How an antibody's contacts shape its predicted grip on inositol monophosphatase

The surface covered by this binder combines a greasy, lysine-bearing helix near the end of the target chain with a strand and several loops that offer prolines, backbone groups and charges of both signs. The target is inositol monophosphatase from Actinomycetes, an enzyme that removes phosphate from inositol monophosphate; the sequence shown may be only one of its domains. The binder is an antibody Fv, with a heavy chain (HC) and a light chain (LC).

Target sequence: MDFGSIGLCHVAAGFTDCMVEFAKGFAIWDLAPGHYILNAAGGAVLDLEGHPIPLDYRLTTLADIGEAMNRRQKFVAATDLKLAQDVLKAMTKA

Starting binder, HC then LC: VH: QVQLVQSGAEVKKPGASVKVSCKASGYTFTNYAMHWVRQAPGQGLEWMGYIYFDYNYAEYNQKFKDRVTMTRDTSTSTVYMELSSLRSEDTAVYYCARLTSYDDPRSYWGQGTLVTVSS VL: DVVMTQSPLSLPVTLGQPASISCRSSQSLLTNFGITMLHWFQQRPGQSPRRLIYKVSNRDSGVPDRFSGSGSGTDFTLKISRVEAEDVGVYYCSQDWDFTVTFGGGTKVEIK

Predicted complex (target, then binder):
Amino acid sequence: MDFGSIGLCHVAAGFTDCMVEFAKGFAIWDLAPGHYILNAAGGAVLDLEGHPIPLDYRLTTLADIGEAMNRRQKFVAATDLKLAQDVLKAMTKA
Amino acid sequence: QVQLVQSGAEVKKPGASVKVSCKASGYTFTNYAMHWVRQAPGQGLEWMGYIYFDYNYAEYNQKFKDRVTMTRDTSTSTVYMELSSLRSEDTAVYYCARLTSYDDPRSYWGQGTLVTVSS
Amino acid sequence: DVVMTQSPLSLPVTLGQPASISCRSSQSLLTNFGITMLHWFQQRPGQSPRRLIYKVSNRDSGVPDRFSGSGSGTDFTLKISRVEAEDVGVYYCSQDWDFTVTFGGGTKVEIK
Repeated sequence: MDFGSIGLCHVAAGFTDCMVEFAKGFAIWDLAPGHYILNAAGGAVLDLEGHPIPLDYRLTTLADIGEAMNRRQKFVAATDLKLAQDVLKAMTKA
Repeated sequence: QVQLVQSGAEVKKPGASVKVSCKASGYTFTNYAMHWVRQAPGQGLEWMGYIYFDYNYAEYNQKFKDRVTMTRDTSTSTVYMELSSLRSEDTAVYYCARLTSYDDPRSYWGQGTLVTVSS
Repeated sequence: DVVMTQSPLSLPVTLGQPASISCRSSQSLLTNFGITMLHWFQQRPGQSPRRLIYKVSNRDSGVPDRFSGSGSGTDFTLKISRVEAEDVGVYYCSQDWDFTVTFGGGTKVEIK
């Protein structure tokens, strides 16, 4: 488990306002648990094109697990959607 | 199959309000933004704003910010666009659209709703 | 606001001949993530718009390969290699670089 999963929990708990993963991206199993917790706290996770990432992580079949093992997701996560969008817009412009 | 079905044509007087509906089916409604785009007769496309359903969050084109309100109804998978203080130049076809989304790069458009503002 | 300027406004074409539509943005549409947020839409007479191309050069599903997009920064082009009768309509470029949308003024393609 890398720092990403812990970081999402810190955003959900309100210790930090946002988290950004722009370089390598998270494997789905590192992203999904923190995303569920953050969503329950009213937060949002966006891809780098500004689309909210759905809470639809299907890890119930061998095909789903195989696909998830090869996927890396870049994102901006924040305590609310507007903050996530504002951070992404600022990063897009810089 | 994604479908966006809009409410029927409306005729309004200047100063009134109009509320256009857009019912979505065929996808998980709660994870996507719905845009509103209008087109005056013989004119181009003009973006009015969007509403993101899950977060009840809307962002408006500054031109319409003081007159437009976008809302949603989760129980019916329907979004609404209300434009107040109507003027004759608000006569247009109003479209709802999903322009892009995560994991589905296709756009989807409603059939359009003609709103005519005349005295 | 990002202003999108299209040319020409009207484009009469001969069937089977190429057509080219220009779109210019008031600022670069390239994001810091290497993504260029420029898209093309087609509106046939009496129909709702549909997207043809996203992120400069990617054709939407079901769009014929005679449509191609190119460009970078602030200057973009939509090309139709051989115009067919069904290509009549108005073409719009759009941007969503800052997650608000601006359309170009449109280019009307007609058969002469």

Residues were numbered sequentially along each chain. All structures, contacts and binding outcomes here came from computer prediction, not measurement, and real binding may differ.

In the starting model, the second HC loop lay over the target's Pro52, Leu81 and Lys82, with HC Glu59 in a salt bridge to the target's Lys89. The third HC loop reached the target's His51, Pro54 and Arg71. The first LC loop met the end of the helix around the target's Met91 and Thr92, while LC Lys55 paired with the target's Glu49. Each mutant below was compared with the parent sequence, meaning the best sequence up to that point.

The first mutant carried HC T100S and LC W97Y. HC Thr100, in the third HC loop, hydrogen-bonded to the target's His51 and rested against it. LC Trp97, in the third LC loop, lay against the target's Thr92 and Lys93. For this mutant, the interface with the target was predicted to bind better, so both changes were carried forward. Ser100 kept the hydrogen bond, while Tyr97 kept its neighbors and added a hydrogen bond to the backbone of the target's Thr92. That added polar contact may have helped, though the two changes were not separated.

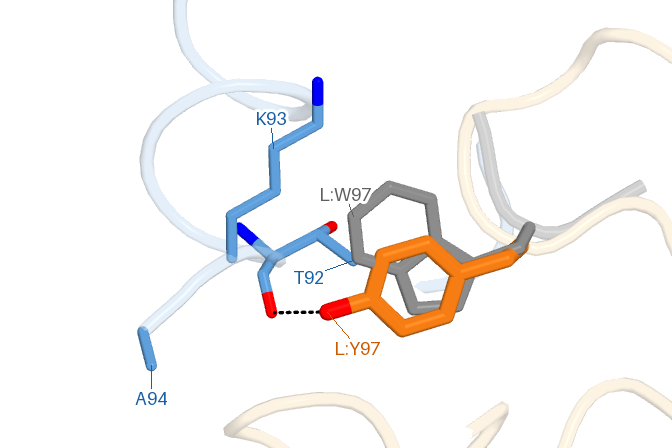
LC W97Y beside the target's Thr92, Lys93 and Ala94, with the old side chain in gray, the new one in orange and the target's residues in blue. In every panel, a dashed line is a polar contact in that particular model; the text follows the consensus of the predictions, so the two can differ.

Next came LC N32Y and LC M37R, both in the first LC loop. The side chain of Asn32 hydrogen-bonded to the backbone of the target's Met91 and Lys93, and its own backbone paired with that of Thr92. Met37 had no steady contact. Grafting these changes onto the parent sequence was predicted to improve its grip on the target, and both were kept. Tyr32 retained the backbone pairing and spread over the target's Phe22, Thr92 and Ala94; Arg37 hydrogen-bonded to the backbone of Glu49. The larger aromatic surface at position 32 plausibly contributed, but Arg37 may have too.

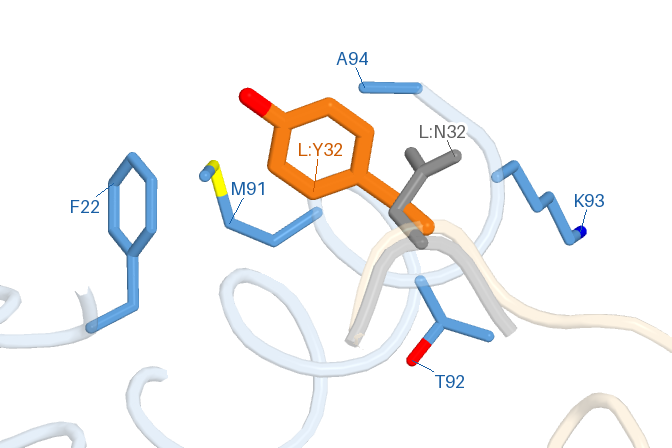
LC N32Y beside the target's Phe22, Met91, Thr92, Lys93 and Ala94.

Another mutant combined HC S101E, HC D103W and LC Y97M. HC Ser101 only grazed the target's His51, HC Asp103 formed a salt bridge with the target's Arg71, and LC Tyr97 rested on the target's Thr92. This mutant was predicted to bind about as tightly as the parent sequence, which therefore stayed in place. Trp103 gave up the salt bridge but lay against the target's Pro54, Tyr57 and Arg58 and hydrogen-bonded to Asp56. Met97 made only slight contact, and the HC Glu59 salt bridge disappeared. New contacts may have offset lost ones.

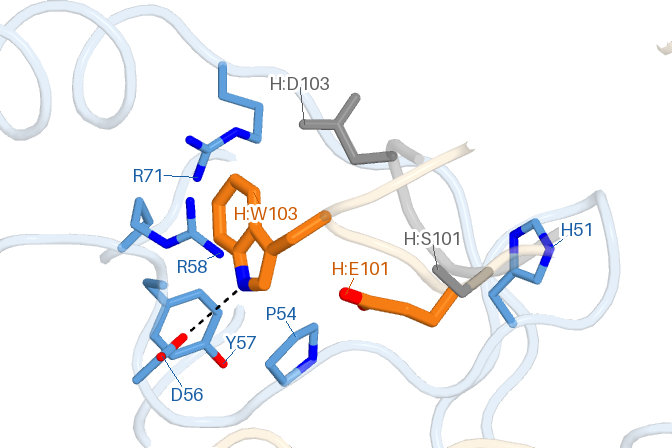
HC D103W and HC S101E near the target's His51, Pro54, Asp56, Tyr57, Arg58 and Arg71.

HC A33I and LC I35N were then paired. HC Ala33, in the first HC loop, had no steady contact, whereas LC Ile35 sat against the target's Glu49. Together they were predicted to render the binder neither more nor less potent, and neither was carried forward. Ile33 now reached the target's Pro52, and Asn35 hydrogen-bonded to Glu49. Both new contacts looked chemically reasonable, so the contacts do not explain the lack of gain.

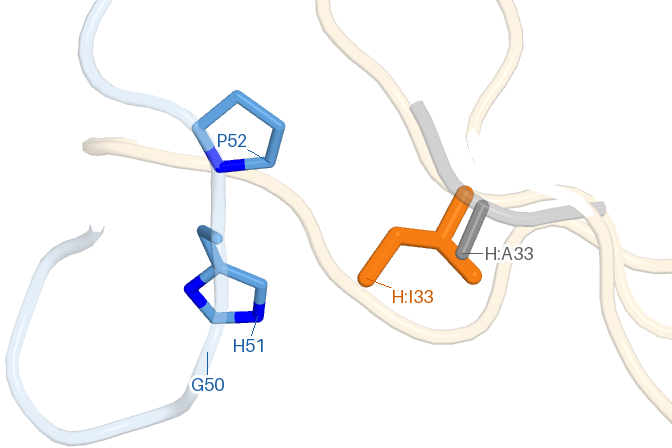
HC A33I near the target's Gly50, His51 and Pro52.

The following mutant held HC Y52D, HC E59Y and LC R37K. HC Tyr52 lay against the target's Pro52, Leu81 and Gln85, with hydrogen bonds to Gln85 and the backbone of Gly50. HC Glu59 paired with the target's Lys89, and LC Arg37 hydrogen-bonded to the backbone of Glu49. Taken alone, this mutant may well bind far less tightly than the parent sequence, by prediction, and it was set aside. The model did not settle on a reliable arrangement, so no new contacts can be read. Losing an aromatic ring and a negative charge opposite lysine could both have hurt.

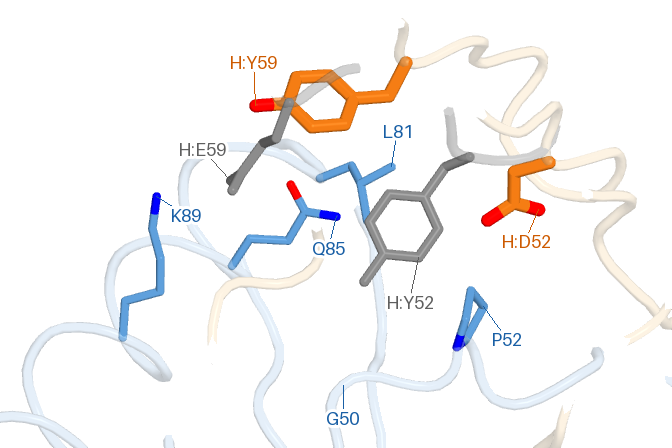
HC Y52D and HC E59Y near the target's Gly50, Pro52, Leu81, Gln85 and Lys89.

HC S100P and HC D103R changed two positions in the third HC loop. Ser100 brushed the target's His51, and Asp103 held its salt bridge with the target's Arg71. The predicted outcome for binding was a steep decline, and the parent sequence was retained. Pro100 still grazed His51. Arg103 rested on the target's Pro54 and Asp56 and hydrogen-bonded to the backbone of Asp56, but it also lay close to Arg58. Repulsion between like charges, along with the lost salt bridge, probably contributed; the share due to proline is unknown.

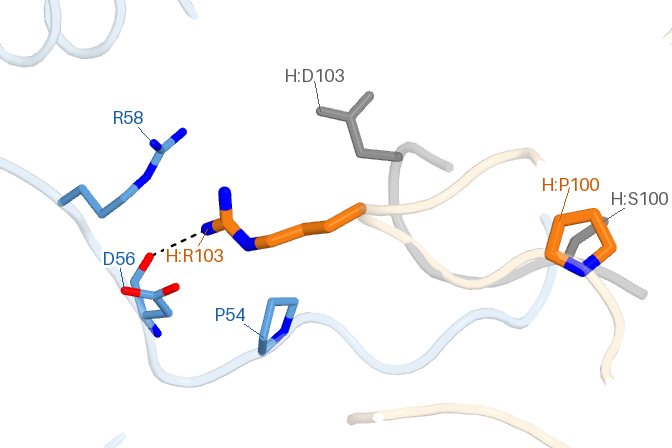
HC D103R and HC S100P near the target's Pro54, Asp56 and Arg58, with the old binder laid onto the new pose.

HC S100G was tested with LC F33Y. Ser100 had its light contact with the target's His51, while LC Phe33, in the first LC loop, nestled among the target's Phe22, Leu48, Leu88, Met91 and Thr92. For this mutant, the interface was predicted to bind worse, and the changes were dropped. Gly100 still touched His51 lightly. Tyr33 gained a hydrogen bond to the backbone of Leu48 but kept only Leu48 and Thr92 as packing partners. Adding a polar hydroxyl in a greasy pocket may have cost more than it gained.

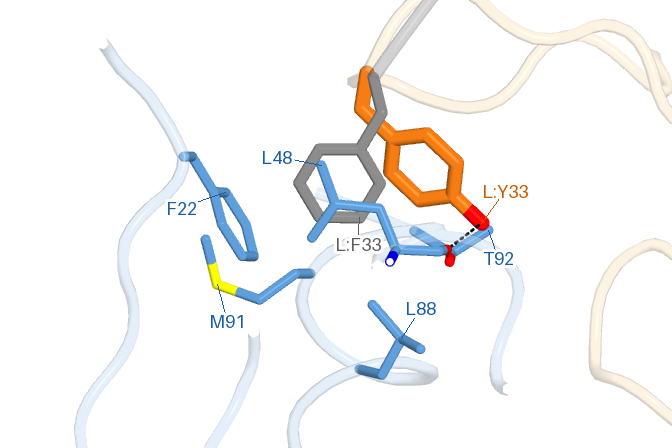
LC F33Y among the target's Phe22, Leu48, Leu88, Met91 and Thr92.

LC F33Y appeared again, this time with LC Y32H. Tyr32 covered the target's Phe22, Thr92 and Ala94 and paired through its backbone with Thr92; Phe33 occupied the greasy pocket just described. Grafting both onto the parent sequence was predicted to loosen its grip, and neither was kept. His32 hydrogen-bonded to the backbone of the target's Met91 but lost the backbone pairing and the contact with Ala94. Tyr33 behaved as before. Reduced nonpolar contact at the two positions is a likely factor, though their effects remain entangled.

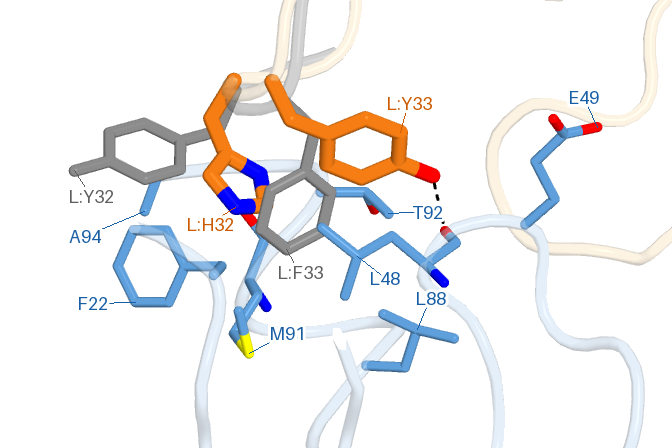
LC F33Y and LC Y32H near the target's Phe22, Leu48, Leu88, Met91, Thr92 and Ala94.

HC Y50T and HC Y52I altered the second HC loop. Tyr50 hydrogen-bonded to the target's Gln85, as did Tyr52, which also covered Pro52 and Leu81 and bonded to the backbone of Gly50. This mutant was predicted to bind the target less tightly than the parent sequence, which remained unchanged. Thr50 made no steady contact, and Ile52 kept only Leu81. The loss of polar contacts at both positions fits the decline.

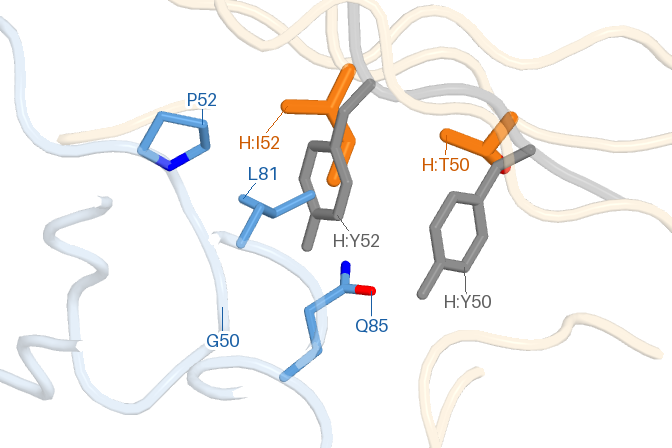
HC Y52I and HC Y50T near the target's Gly50, Pro52, Leu81 and Gln85.

A further mutant brought together HC A33I, HC N56G and HC S101Y. Ala33 and Asn56 had no steady contacts, and Ser101 merely skimmed the target's His51. The three changes were predicted to render the binder more potent, and all were carried forward. Ile33 lay against the target's Pro52, Gly56 remained without contact, and Tyr101 lightly met both His51 and Pro54. Extra nonpolar surface from Ile33 and Tyr101 may have helped, but no single change can claim the gain.

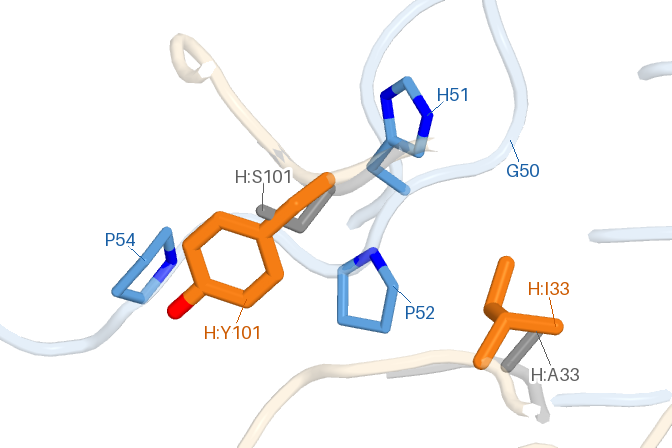
HC A33I and HC S101Y near the target's Gly50, His51, Pro52 and Pro54.

HC Y102L was joined by LC D98S. HC Tyr102 rested against the target's Asp47, Ile53, Pro54 and Gln73 and hydrogen-bonded to Arg71 and Gln73. LC Asp98 was only near the target's Lys89 and Lys93. Taken alone, this mutant may well bind far less tightly than the parent sequence, by prediction, so the parent was kept. Leu102 met only His51 and Pro54, and the neighboring HC Asp103 lost its salt bridge. Leucine cannot replace tyrosine's polar contacts, a probable cause; Ser98 kept its faint contacts.

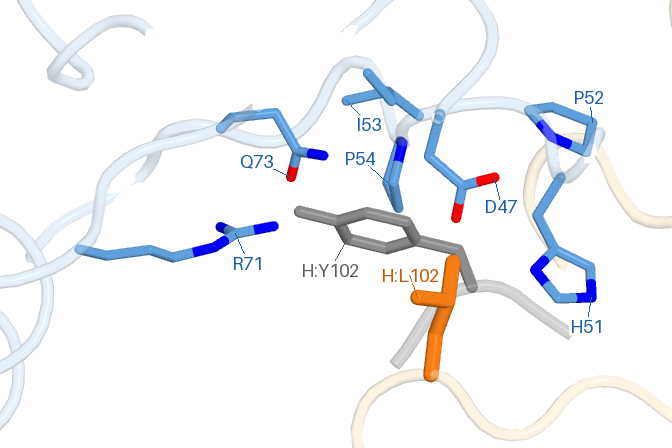
HC Y102L near the target's Asp47, His51, Ile53, Pro54, Arg71 and Gln73.

HC Y52L, LC Y32V and LC R37K followed as a trio. HC Tyr52 made the same contacts as before, LC Tyr32 now covered the target's Met91 as well as Phe22, Thr92 and Ala94, and LC Arg37 only skimmed Glu49. The predicted outcome for binding was a decline, and none of the changes was retained. Leu52 kept Pro52 and Leu81 but lost its hydrogen bonds; Val32 lost Phe22 and Met91; Lys37 changed little. Smaller, nonaromatic side chains at positions 52 and 32 plausibly left the surface less well covered.

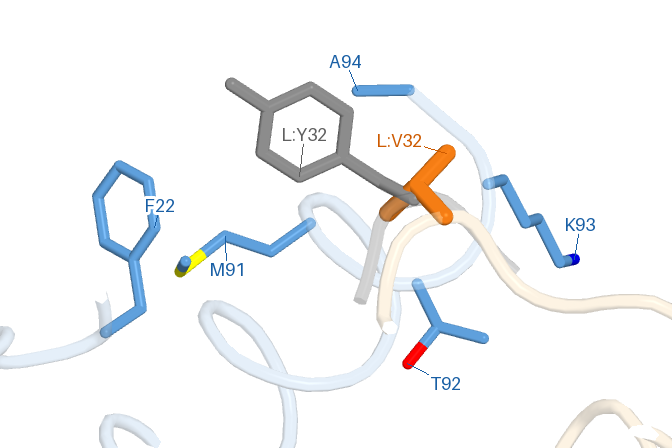
LC Y32V near the target's Phe22, Met91, Thr92, Lys93 and Ala94.

HC Y55F and HC Y57G affected neighboring parts of the second HC loop. Tyr55 lay on the target's Ala44 and Leu81, and Tyr57 on Leu81 and Lys82. For this mutant, the interface was predicted to bind far worse, leaving the parent sequence in place. Phe55 preserved both contacts, whereas Gly57 had only a trace of contact with Leu81. Removing the whole Tyr57 side chain is the likelier source of harm, although the pair was not split.

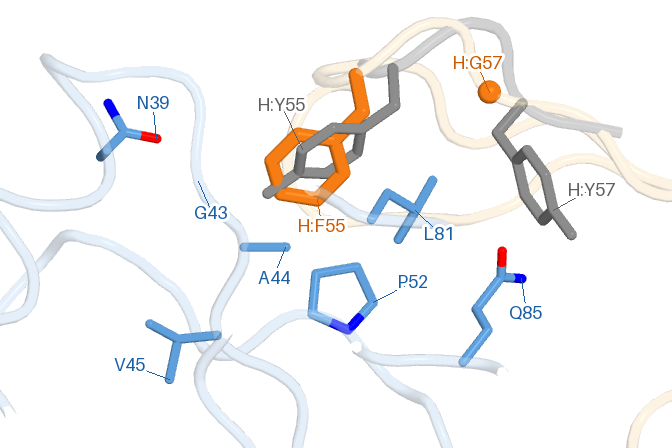
HC Y55F and HC Y57G near the target's Gly43, Ala44, Pro52, Leu81 and Gln85.

LC Y32N and LC Y97W restored two residues from the starting binder. Tyr32 covered the target's Phe22, Met91, Thr92 and Ala94, while Tyr97 touched Thr92 and Lys93 only lightly. Grafting these changes onto the parent sequence was predicted to loosen its grip, and they were not adopted. Asn32 regained hydrogen bonds to the target's backbone but lost Phe22 and Met91; Trp97 rested on Lys93. Lost aromatic coverage at position 32 is a reasonable explanation, though Trp97 may also have mattered.

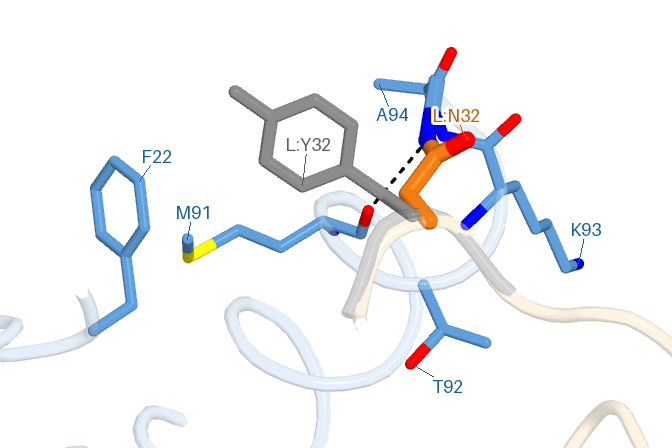
LC Y32N near the target's Phe22, Met91, Thr92, Lys93 and Ala94.

HC Y52Q was combined with LC K55R. HC Tyr52 held its place over the target's Pro52, Leu81 and Gln85, with its two hydrogen bonds, and LC Lys55 formed a salt bridge with the target's Glu49. This mutant was predicted to bind far less tightly than the parent sequence, and both changes were rejected. No dependable arrangement emerged, so the new contacts are unknown. Arginine preserves lysine's positive charge, which makes the loss of the aromatic ring at position 52 the stronger suspect, not a proven one.

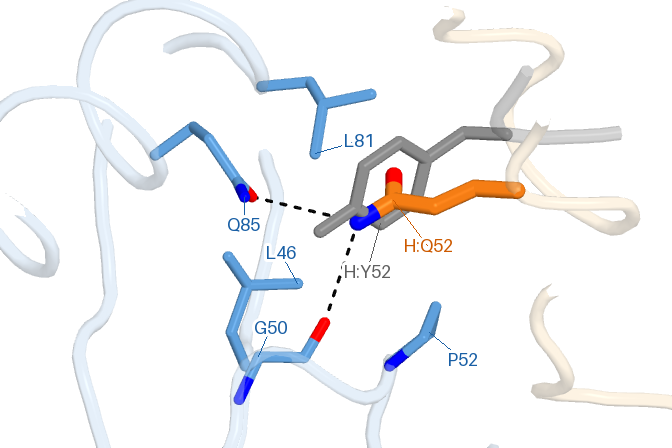
HC Y52Q near the target's Leu46, Gly50, Pro52, Leu81 and Gln85.

HC Y52F and HC Y55P returned to the second HC loop. Tyr52 had the packing and hydrogen bonds already described, and Tyr55 rested on the target's Ala44 and Leu81. The pair was predicted to render the binder less potent, so the parent sequence stood. Phe52 kept Pro52 and Leu81 and gained Leu46, but without its hydroxyl it lost the hydrogen bonds to Gly50 and Gln85. Pro55 lost Ala44. The missing polar contacts may explain part of the decline.

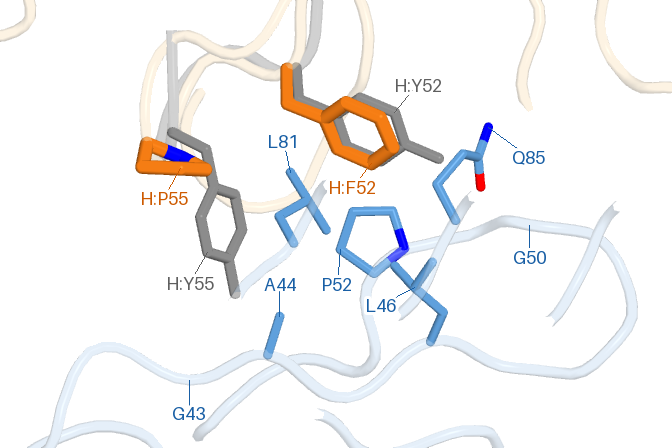
HC Y52F and HC Y55P near the target's Gly43, Ala44, Leu46, Gly50, Pro52, Leu81 and Gln85.

HC Y102D was paired with LC T31V. HC Tyr102 made its broad contacts with the target's Asp47, Ile53, Pro54, Arg71 and Gln73; LC Thr31 lay against Thr92. Taken alone, this mutant may well bind far less tightly than the parent sequence, by prediction, and it was discarded. Asp102 made no steady contact and the HC Asp103 salt bridge vanished, while Val31 still met Thr92. The lost aromatic surface at position 102 probably mattered most.

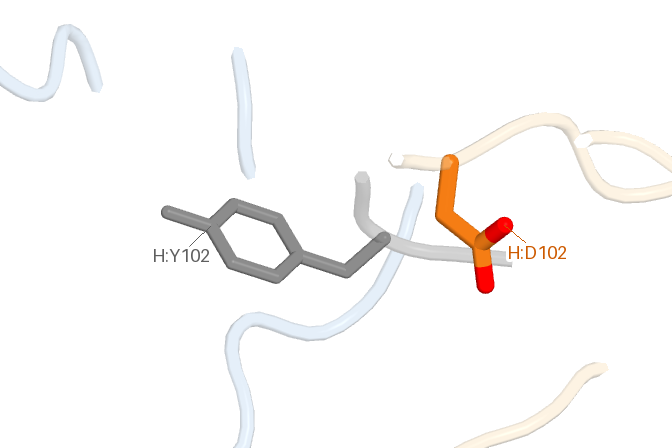
HC Y102D, with the old binder laid onto the new pose and no target residue close enough to be drawn.

The best sequence overall therefore carried HC A33I, N56G, T100S and S101Y, with LC N32Y, M37R and W97Y. It was predicted to bind far better than the starting binder, with moderate confidence in its modelled interface.

Final binder, HC then LC: VH: QVQLVQSGAEVKKPGASVKVSCKASGYTFTNYIMHWVRQAPGQGLEWMGYIYFDYGYAEYNQKFKDRVTMTRDTSTSTVYMELSSLRSEDTAVYYCARLSYYDDPRSYWGQGTLVTVSS VL: DVVMTQSPLSLPVTLGQPASISCRSSQSLLTYFGITRLHWFQQRPGQSPRRLIYKVSNRDSGVPDRFSGSGSGTDFTLKISRVEAEDVGVYYCSQDYDFTVTFGGGTKVEIK

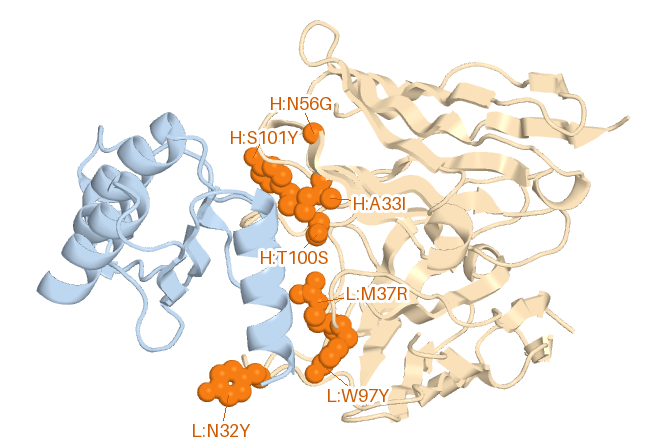
The whole final complex, with the target in pale blue, the binder in pale orange and the side chains that differ from the start as orange spheres.

What this target appears to want, by these predictions, is aromatic side chains that also carry a polar group at two HC positions. At HC 52, tyrosine served both the greasy patch at the target's Pro52 and Leu81 and the polar groups at Gly50 and Gln85; Asp, Ile, Leu, Gln and Phe all appeared in weaker mutants. At HC 102, tyrosine bridged Pro54, Arg71 and Gln73, and both Leu and Asp accompanied steep predicted losses. HC Tyr57 also seems worth keeping over Leu81 and Lys82.

On the light chain, the predictions favor tyrosine at 32, where Asn, His and Val fared worse in combination, and a purely greasy phenylalanine at 33, where tyrosine twice accompanied a decline. Tyrosine at LC 97 looks suitable, but its separate effect was never isolated. At HC 33, isoleucine can reach the target's Pro52, with a benefit that depended on the accompanying changes.

Charges should complement the target: acidic at HC 59 facing Lys89, basic at LC 55 facing Glu49. Acidic HC 103 suits Arg71, although tryptophan there was tolerated in one combination; arginine is best avoided. At HC 100, small, polar serine is favored over glycine or proline. Because every mutant combined changes, these remain predicted preferences, and testing each change singly would sharpen them.